# Designing an antibody Fv against an HRDC domain-containing protein

The target is an HRDC domain-containing protein from Epilithonimonas, possibly a single domain of it.

Target sequence: MNSESELSEEEKIIYNKLKDWRADEAREAQLPAYIIFHNSHLMSIARHKPCTLDDLGNVTGIGKRKIEKFGIEIIEVLENA

The site centres on a loop and helix spanning target Gln30 to Ile35, with polar residues on either side.

Starting Fv: VH: QVQLVQSGAEVKKPGESVKVSCKASGYNFTSYLTHWVRQAPGQGLEWMGWIFLGEDELQYNEKFKGRVTITADKSTSTAYMELSSLRSEDTAVYYCARDRGGLDYWGQGTTVTVSS VL: DIQMTQSPSSLSASVGDRVTITCKASQNIDDYLAWYQQKPGKAPKLLISSDNTLQSGVPSRFSGSGSGTDFTLTISSLQPEDFATYFCQQHYSPSATFGQGTKVEIK

Backbone model:
Amino acid sequence: MNSESELSEEEKIIYNKLKDWRADEAREAQLPAYIIFHNSHLMSIARHKPCTLDDLGNVTGIGKRKIEKFGIEIIEVLENA
Amino acid sequence: QVQLVQSGAEVKKPGESVKVSCKASGYNFTSYLTHWVRQAPGQGLEWMGWIFLGEDELQYNEKFKGRVTITADKSTSTAYMELSSLRSEDTAVYYCARDRGGLDYWGQGTTVTVSS
Amino acid sequence: DIQMTQSPSSLSASVGDRVTITCKASQNIDDYLAWYQQKPGKAPKLLISSDNTLQSGVPSRFSGSGSGTDFTLTISSLQPEDFATYFCQQHYSPSATFGQGTKVEIK
Repeated sequence: MNSESELSEEEKIIYNKLKDWRADEAREAQLPAYIIFHNSHLMSIARHKPCTLDDLGNVTGIGKRKIEKFGIEIIEVLENA
Repeated sequence: QVQLVQSGAEVKKPGESVKVSCKASGYNFTSYLTHWVRQAPGQGLEWMGWIFLGEDELQYNEKFKGRVTITADKSTSTAYMELSSLRSEDTAVYYCARDRGGLDYWGQGTTVTVSS
Repeated sequence: DIQMTQSPSSLSASVGDRVTITCKASQNIDDYLAWYQQKPGKAPKLLISSDNTLQSGVPSRFSGSGSGTDFTLTISSLQPEDFATYFCQQHYSPSATFGQGTKVEIK
């Protein structure tokens, strides 16, 4: 079960920043937030804390197209967390 | 003007299949999700799945796993929903709807009646 | 799957009444909830989209509130055209789930 309650307090802070970023992307694209990224993928990113695009590519379920499209922005969110 | 026009009513026997079409106009069909939602007589709304051609994605309600197939044709801006192995409890009105932060435009509905 | 539970299942009200319908999610859905109105024989109509955004052409007497798991649709002064069934729907997960509906009837 991928549950928000399983995140540490540090991980929840990161996860919430990723959700804010995703909400802005979804609003601009006029798409559901889960089309940008699934919640479970954002939680995995928050746990893994990838530092590079290659690291991000190792997070389960995140495809090459999403990394090409959003990877730099995601790493920036993590760097500023 | 955004419009979703569905195919006409169907009467089917148990075990048969039905394929409902939904032609979109007035917007870029590949830029939005198209959902399929059904409503049995006197009942609530039941989500069946969606398709999104912008990233070639789709999702099904697990309840219908193996019986529902959602497809689309970019050249005609038409989505399709096929439900196989029909049962009497599949009698419902079937809707398609565009997702733009909510299901903001709906087709007129297609009544499918499954009876012996 | 995220379960959406509406309360009440039905209610009777008079023109001019304030009507409140609640929707409870089985888990946090942030503010990804939409409200629909459906009249007999018609397709549902979107009233309020995610983030409590009132749709164009929807009267200002309709409002949505809440976040997380508890959400409310309010009709501040019920009008004759508001007698209908109302549904909530979550957009938090890819498996869009509807509440069971709330029927608002003339008393």

Numbering is sequential along each chain. Every structure and every effect on binding here comes from computation, not experiment. Each variant is made from the parent, the best design so far, and compared with it.

## The hydrophobic patch around target Tyr34

The first variant is heavy-chain L33Y/light-chain N28Y. Leu33 rests on target Pro32, Tyr34 and Ile35, while Asn28 hydrogen-bonds to target Glu4. For this binder, the pair is predicted to hinder binding severely. No reliable pose emerges, and the two effects cannot be separated here.

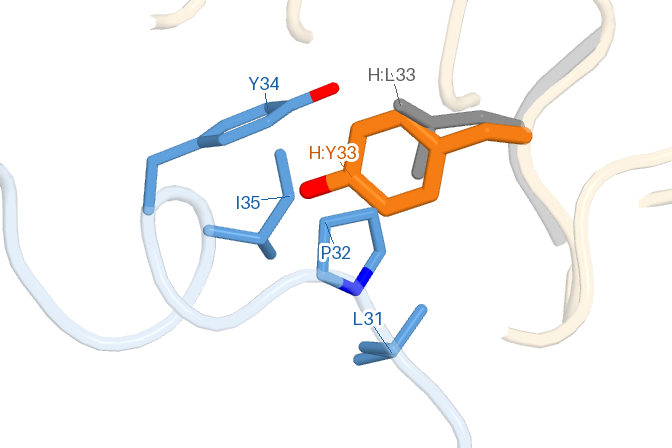
Heavy-chain L33Y, overlaid on the parent's pose, with the old side chain gray, the new one orange, and target Leu31, Pro32, Tyr34 and Ile35 blue. Only one of the repeated predictions is pictured each time, with dashes for its possible hydrogen bonds; the text follows the consensus of the predictions, so the two can differ.

Next, heavy-chain L33Y alone replaces the same packed leucine. For this variant, the modelled interface binds far worse. The pose is again uncertain, so this edit is damaging by itself, perhaps because tyrosine overfills a space that suits leucine.

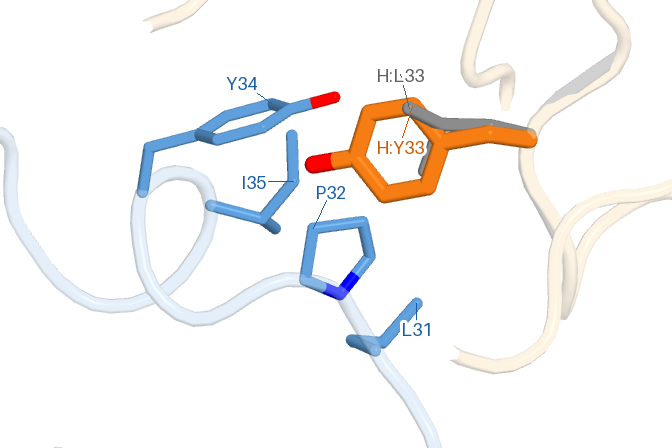
Heavy-chain L33Y, overlaid on the parent's pose, with target Leu31, Pro32, Tyr34 and Ile35.

Heavy-chain D99P/light-chain Y32S replaces an aspartate grazing target Gln30, Pro32 and Tyr34, and a tyrosine covering target Ala33. Predicted engagement likely fades sharply. The new contacts are unresolved, but proline may distort CDR-H3, or serine may leave Ala33 uncovered.

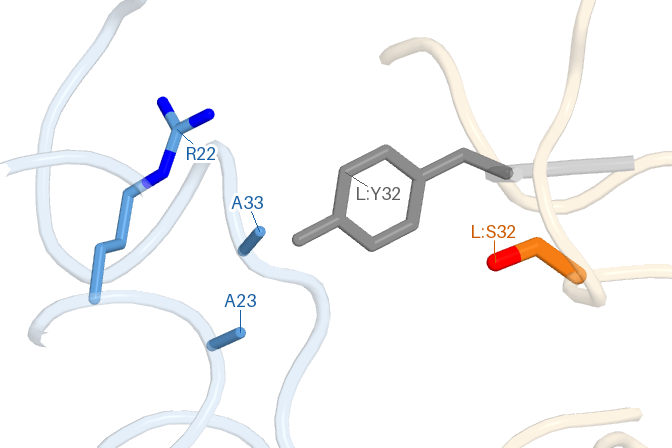
Light-chain Y32S with target Arg22, Ala23 and Ala33.

Light-chain S93F changes a serine that only brushes target Tyr34. Per the model, it probably lowers affinity greatly. The Fv finds no dependable placement, suggesting too little room for a rigid ring.

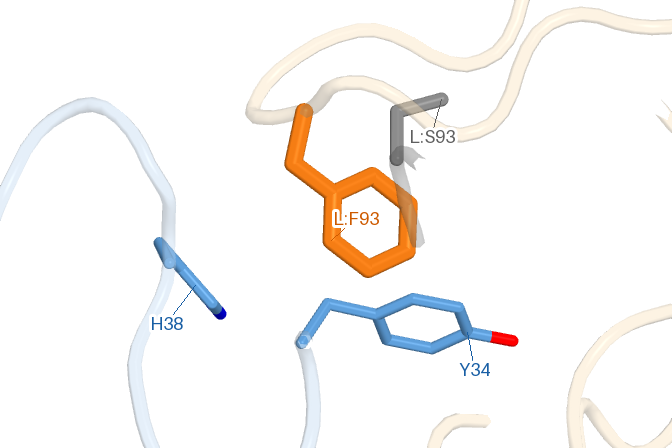
Light-chain S93F with target Tyr34 and His38.

Heavy-chain W50R removes an indole lying against target Tyr34 and Ile35. In sum, the prediction is a large setback. No clear pose results, and arginine's charged tip presumably suits this hydrophobic surface poorly.

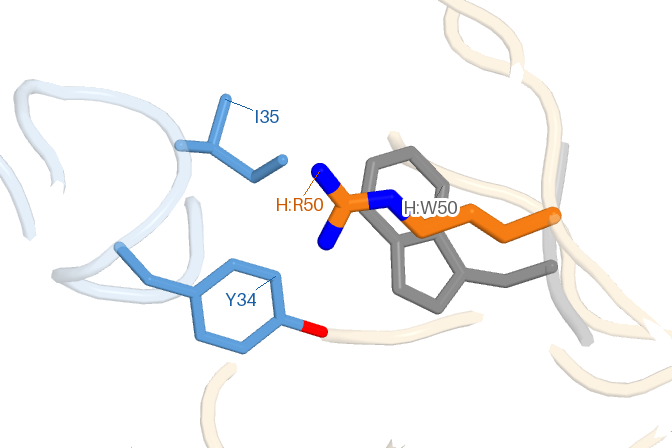
Heavy-chain W50R with target Tyr34 and Ile35.

## Around the target's Gln30–Pro32 loop

In heavy-chain F52W/D99H, the old phenylalanine contacts target Leu31 and Ile35, and the aspartate skims target Gln30, Pro32 and Tyr34. The pair seems to help modelled binding, and this variant becomes the parent. Trp52 keeps both partners, and His99 settles against Pro32. Light-chain Tyr92 also trades a hydrogen bond to target Asn39 for one to target Glu4. Fuller packing may explain the gain, though neither edit can be credited alone.

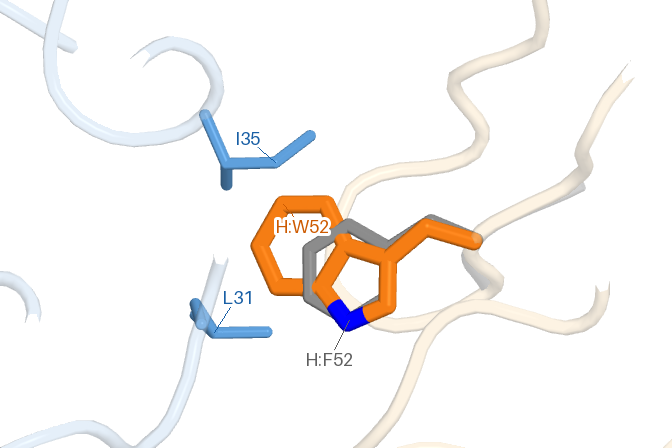
Heavy-chain F52W with target Leu31 and Ile35.

Heavy-chain Y32H/light-chain Y32T changes two tyrosines, the first hydrogen-bonded to target Gln30 and the second resting on target Ala33. For this binder, the edits greatly hinder computed binding. His32 merely grazes target Gln30 and Leu31, and Thr32 makes no lasting contact. Both may be too short.

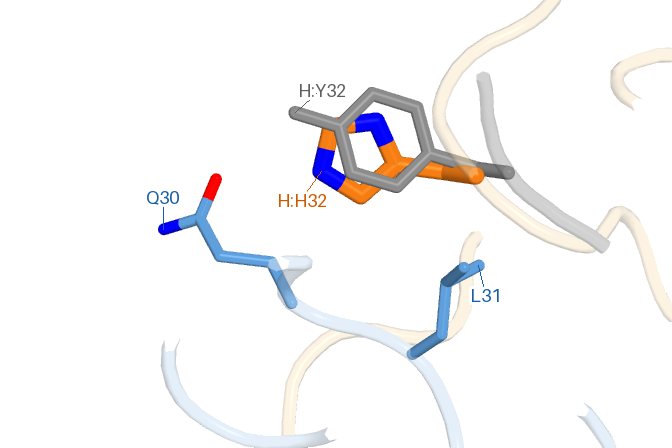
Heavy-chain Y32H with target Gln30 and Leu31.

## The flank at target Lys19 and Asn39

Light-chain D30N neutralizes an aspartate that forms a salt bridge with target Lys19. The resulting interface is predicted to bind worse. Asn30 holds no stable contact, while light-chain Tyr92 moves a hydrogen bond from target Glu4 back to target Asn39 and loses its packing there. Since asparagine is about aspartate's size, charge is probably what matters.

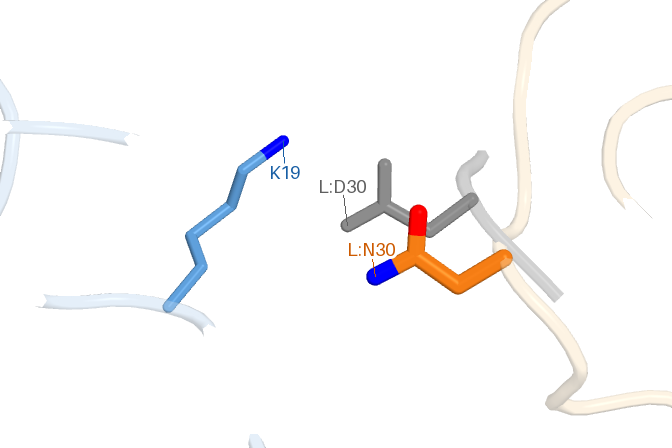
Light-chain D30N with target Lys19.

Light-chain S93W returns to the serine at the edge of target Tyr34. Modelled engagement likely falls steeply. As with phenylalanine, no trustworthy pose appears, consistent with aromatic bulk crowding this position.

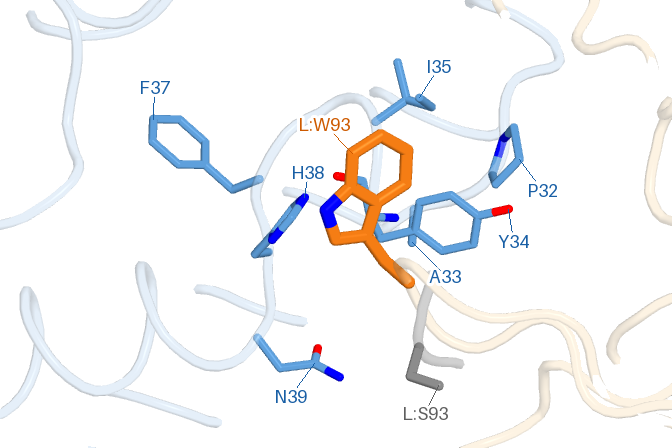
Light-chain S93W, overlaid on the parent's pose, with target Pro32 to Ile35 and Phe37 to Asn39.

Heavy-chain Y32L/light-chain Y92F replaces two hydrogen-bonding tyrosines. Tyr32 bonds to target Gln30. Tyr92 bonds to target Glu4, Tyr15 and Lys19, and meets target Asn39 through packing and a backbone hydrogen bond. Per the model, the pair probably boosts affinity, and both edits carry forward. Leu32 lies against Gln30, while Phe92 keeps both Asn39 contacts but loses the hydroxyl's bonds. The contacts do not readily explain the gain; perhaps the lost bonds scarcely repaid the cost of displacing water.

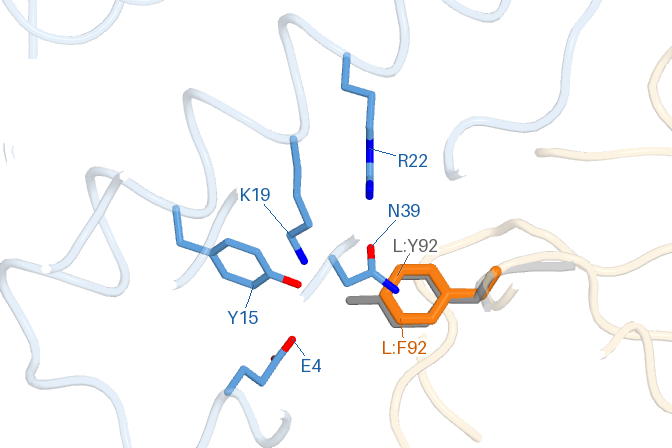
Light-chain Y92F with target Glu4, Tyr15, Lys19, Arg22 and Asn39.

Light-chain S93E puts an acid in place of the serine brushing target Tyr34. The computed verdict is an improvement, making this the parent. Glu93 hydrogen-bonds to target Asn39, probably because its slender, flexible side chain reaches a partner without crowding.

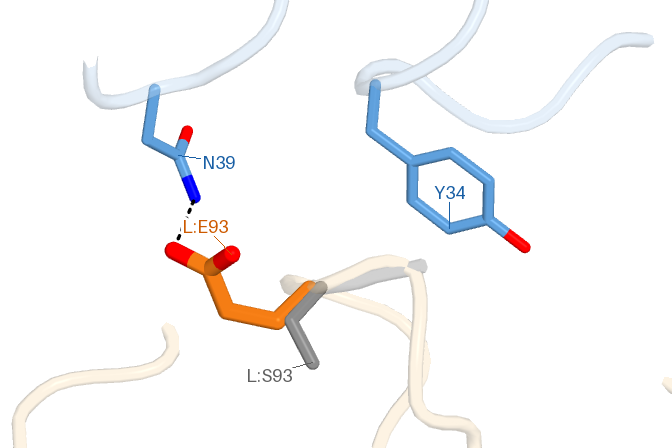
Light-chain S93E with target Tyr34 and Asn39.

## The central patch and its polar rim

Heavy-chain L33F/light-chain F92N changes the leucine on target Pro32, Tyr34 and Ile35, and the phenylalanine now against target Lys19 and Asn39. The pair seems to hurt predicted binding badly. Phe33 adds target Leu31 to its contacts, but Asn92 hardly meets the target. Heavy-chain Trp50 loses Ile35, and light-chain Glu93 loses its Asn39 bond. Either edit could be displacing these neighbours.

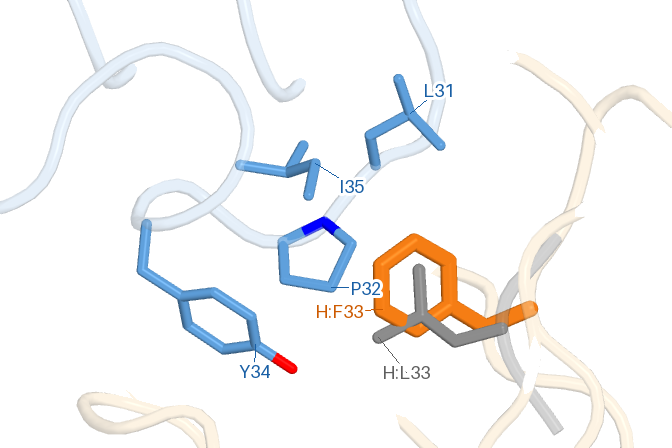
Heavy-chain L33F with target Leu31, Pro32, Tyr34 and Ile35.

Light-chain D30G/E93D alters the acids paired with target Lys19 and Asn39, respectively. For this binder, it is expected to hinder binding strongly. Gly30 loses contact, and Asp93, probably too short for Asn39, only skims target Tyr34. Light-chain Asn28 and Phe92 also lose hydrogen bonds, although heavy-chain Arg100 gains one to target Gln30.

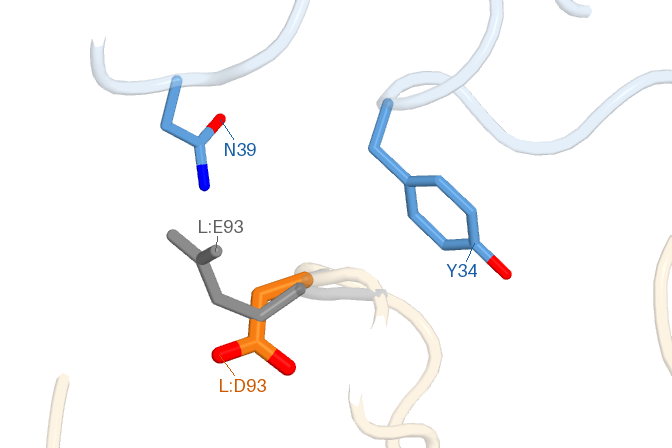
Light-chain E93D with target Tyr34 and Asn39.

Heavy-chain L32D/light-chain Y32D replaces the side chains covering target Gln30 and Ala33. This variant's modelled interface binds far worse. The heavy-chain aspartate scarcely reaches Gln30, and the light-chain one has no consistent partner. Short, charged groups seem poor substitutes for packing surface.

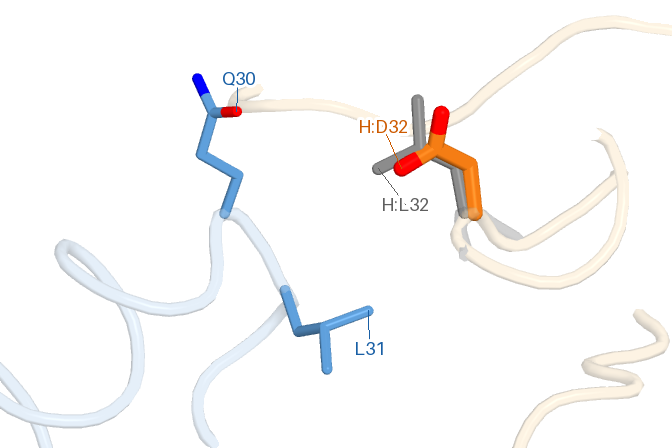
Heavy-chain L32D with target Gln30 and Leu31.

Heavy-chain E55S changes the glutamate salt-bridged to target Lys69. Predicted engagement likely fades. Ser55 makes no persistent contact, presumably lacking both the charge and the reach.

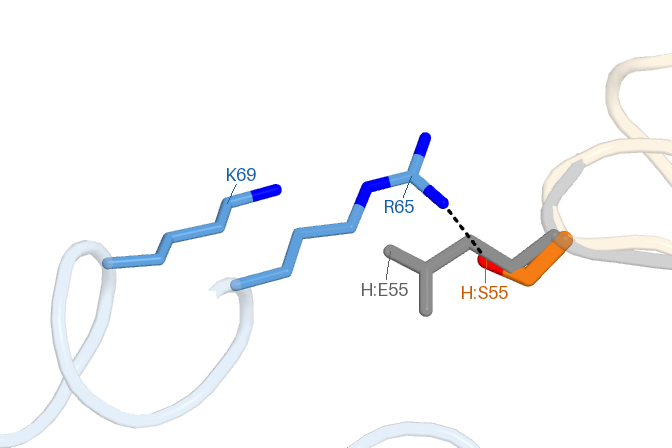
Heavy-chain E55S with target Arg65 and Lys69.

## The rings facing target Tyr34 and Ile35

Heavy-chain H35T/light-chain P94N replaces a histidine that grazes target Tyr34 and a proline that presses against it. Per the model, affinity probably drops greatly. The pose is unresolved. Proline may shape CDR-L3, or histidine may support neighbouring side chains.

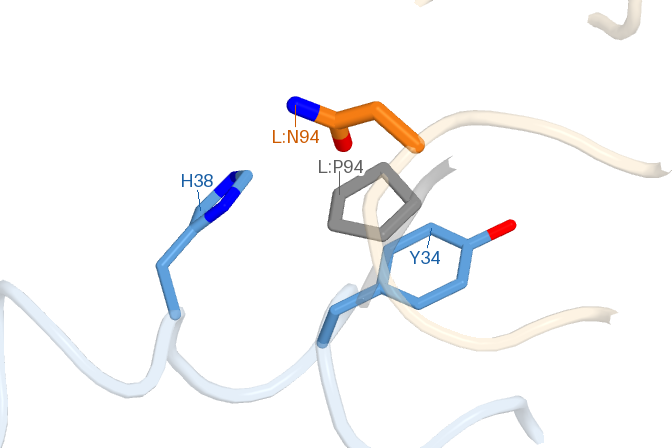
Light-chain P94N with target Tyr34 and His38.

Heavy-chain W50S removes the tryptophan that covers target Tyr34 and Ile35 and, in this parent, hydrogen-bonds to Tyr34. The prediction amounts to a setback. Ser50 loses these contacts. Heavy-chain Glu55, Glu57 and Arg100 gain interactions with target Lys66, Ile35 and Gln30, respectively, but apparently cannot make up for the indole.

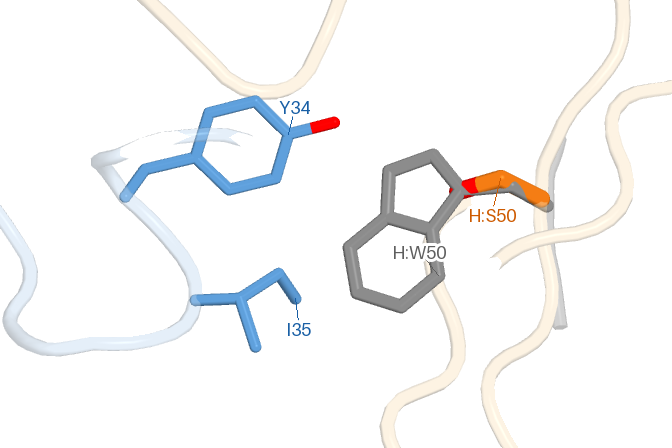
Heavy-chain W50S with target Tyr34 and Ile35.

Heavy-chain W52L/light-chain E93T changes the tryptophan on target Leu31 and Ile35 and the glutamate bonded to target Asn39. The pair seems to hurt computed binding. Leu52 keeps both partners, Thr93 only brushes target Tyr34 and Asn39, and heavy-chain Arg100 gains a hydrogen bond to target Gln30. The lost Asn39 bond, leucine's smaller surface, or both may be responsible.

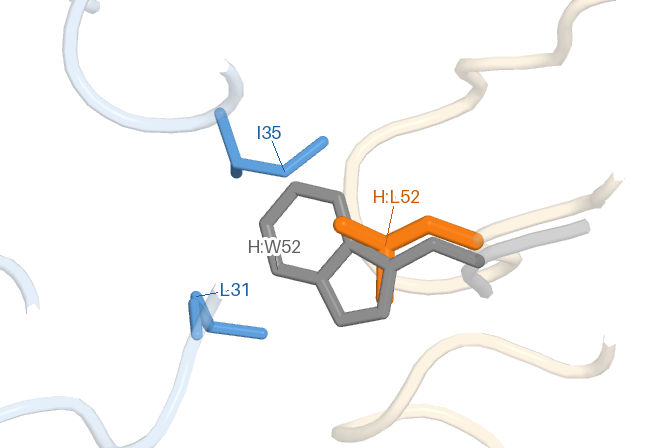
Heavy-chain W52L with target Leu31 and Ile35.

## The whole interface

The best design carries heavy-chain Y32L/F52W/D99H and light-chain Y92F/S93E. It is predicted to bind far better than the starting Fv, with a confidently modelled interface.

Final Fv: VH: QVQLVQSGAEVKKPGESVKVSCKASGYNFTSLLTHWVRQAPGQGLEWMGWIWLGEDELQYNEKFKGRVTITADKSTSTAYMELSSLRSEDTAVYYCARHRGGLDYWGQGTTVTVSS VL: DIQMTQSPSSLSASVGDRVTITCKASQNIDDYLAWYQQKPGKAPKLLISSDNTLQSGVPSRFSGSGSGTDFTLTISSLQPEDFATYFCQQHFEPSATFGQGTKVEIK

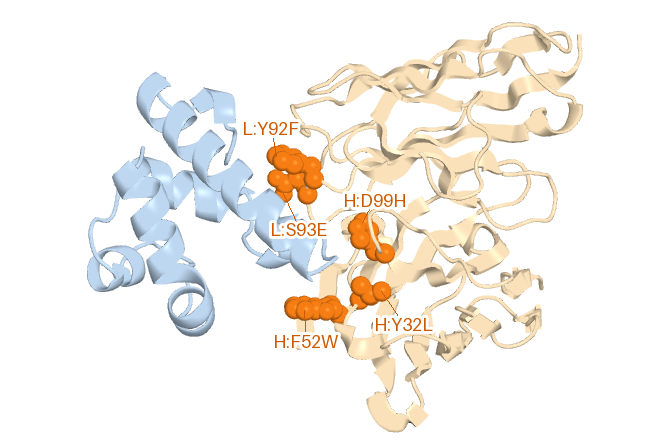
The final complex, with the target pale blue, the binder pale orange and the side chains changed from the start as orange spheres.

The predictions favor close-fitting, mostly nonpolar cover over target Gln30 to Ile35. Heavy-chain Leu33 and Trp50 have the clearest support, since single edits test both. Evidence for heavy-chain Leu32, Trp52 and His99, and for light-chain Tyr32 and Pro94, comes only from paired edits.

At the rim, they favor acids at light-chain 30 and heavy-chain 55, facing target Lys19 and Lys69. Target Asn39 is best served by glutamate at light-chain 93, probably with an aromatic ring beside it at 92.

They disfavor tyrosine at heavy-chain 33, aromatic bulk at light-chain 93, removing the rim's acids, and replacing packed rings with small polar or charged side chains.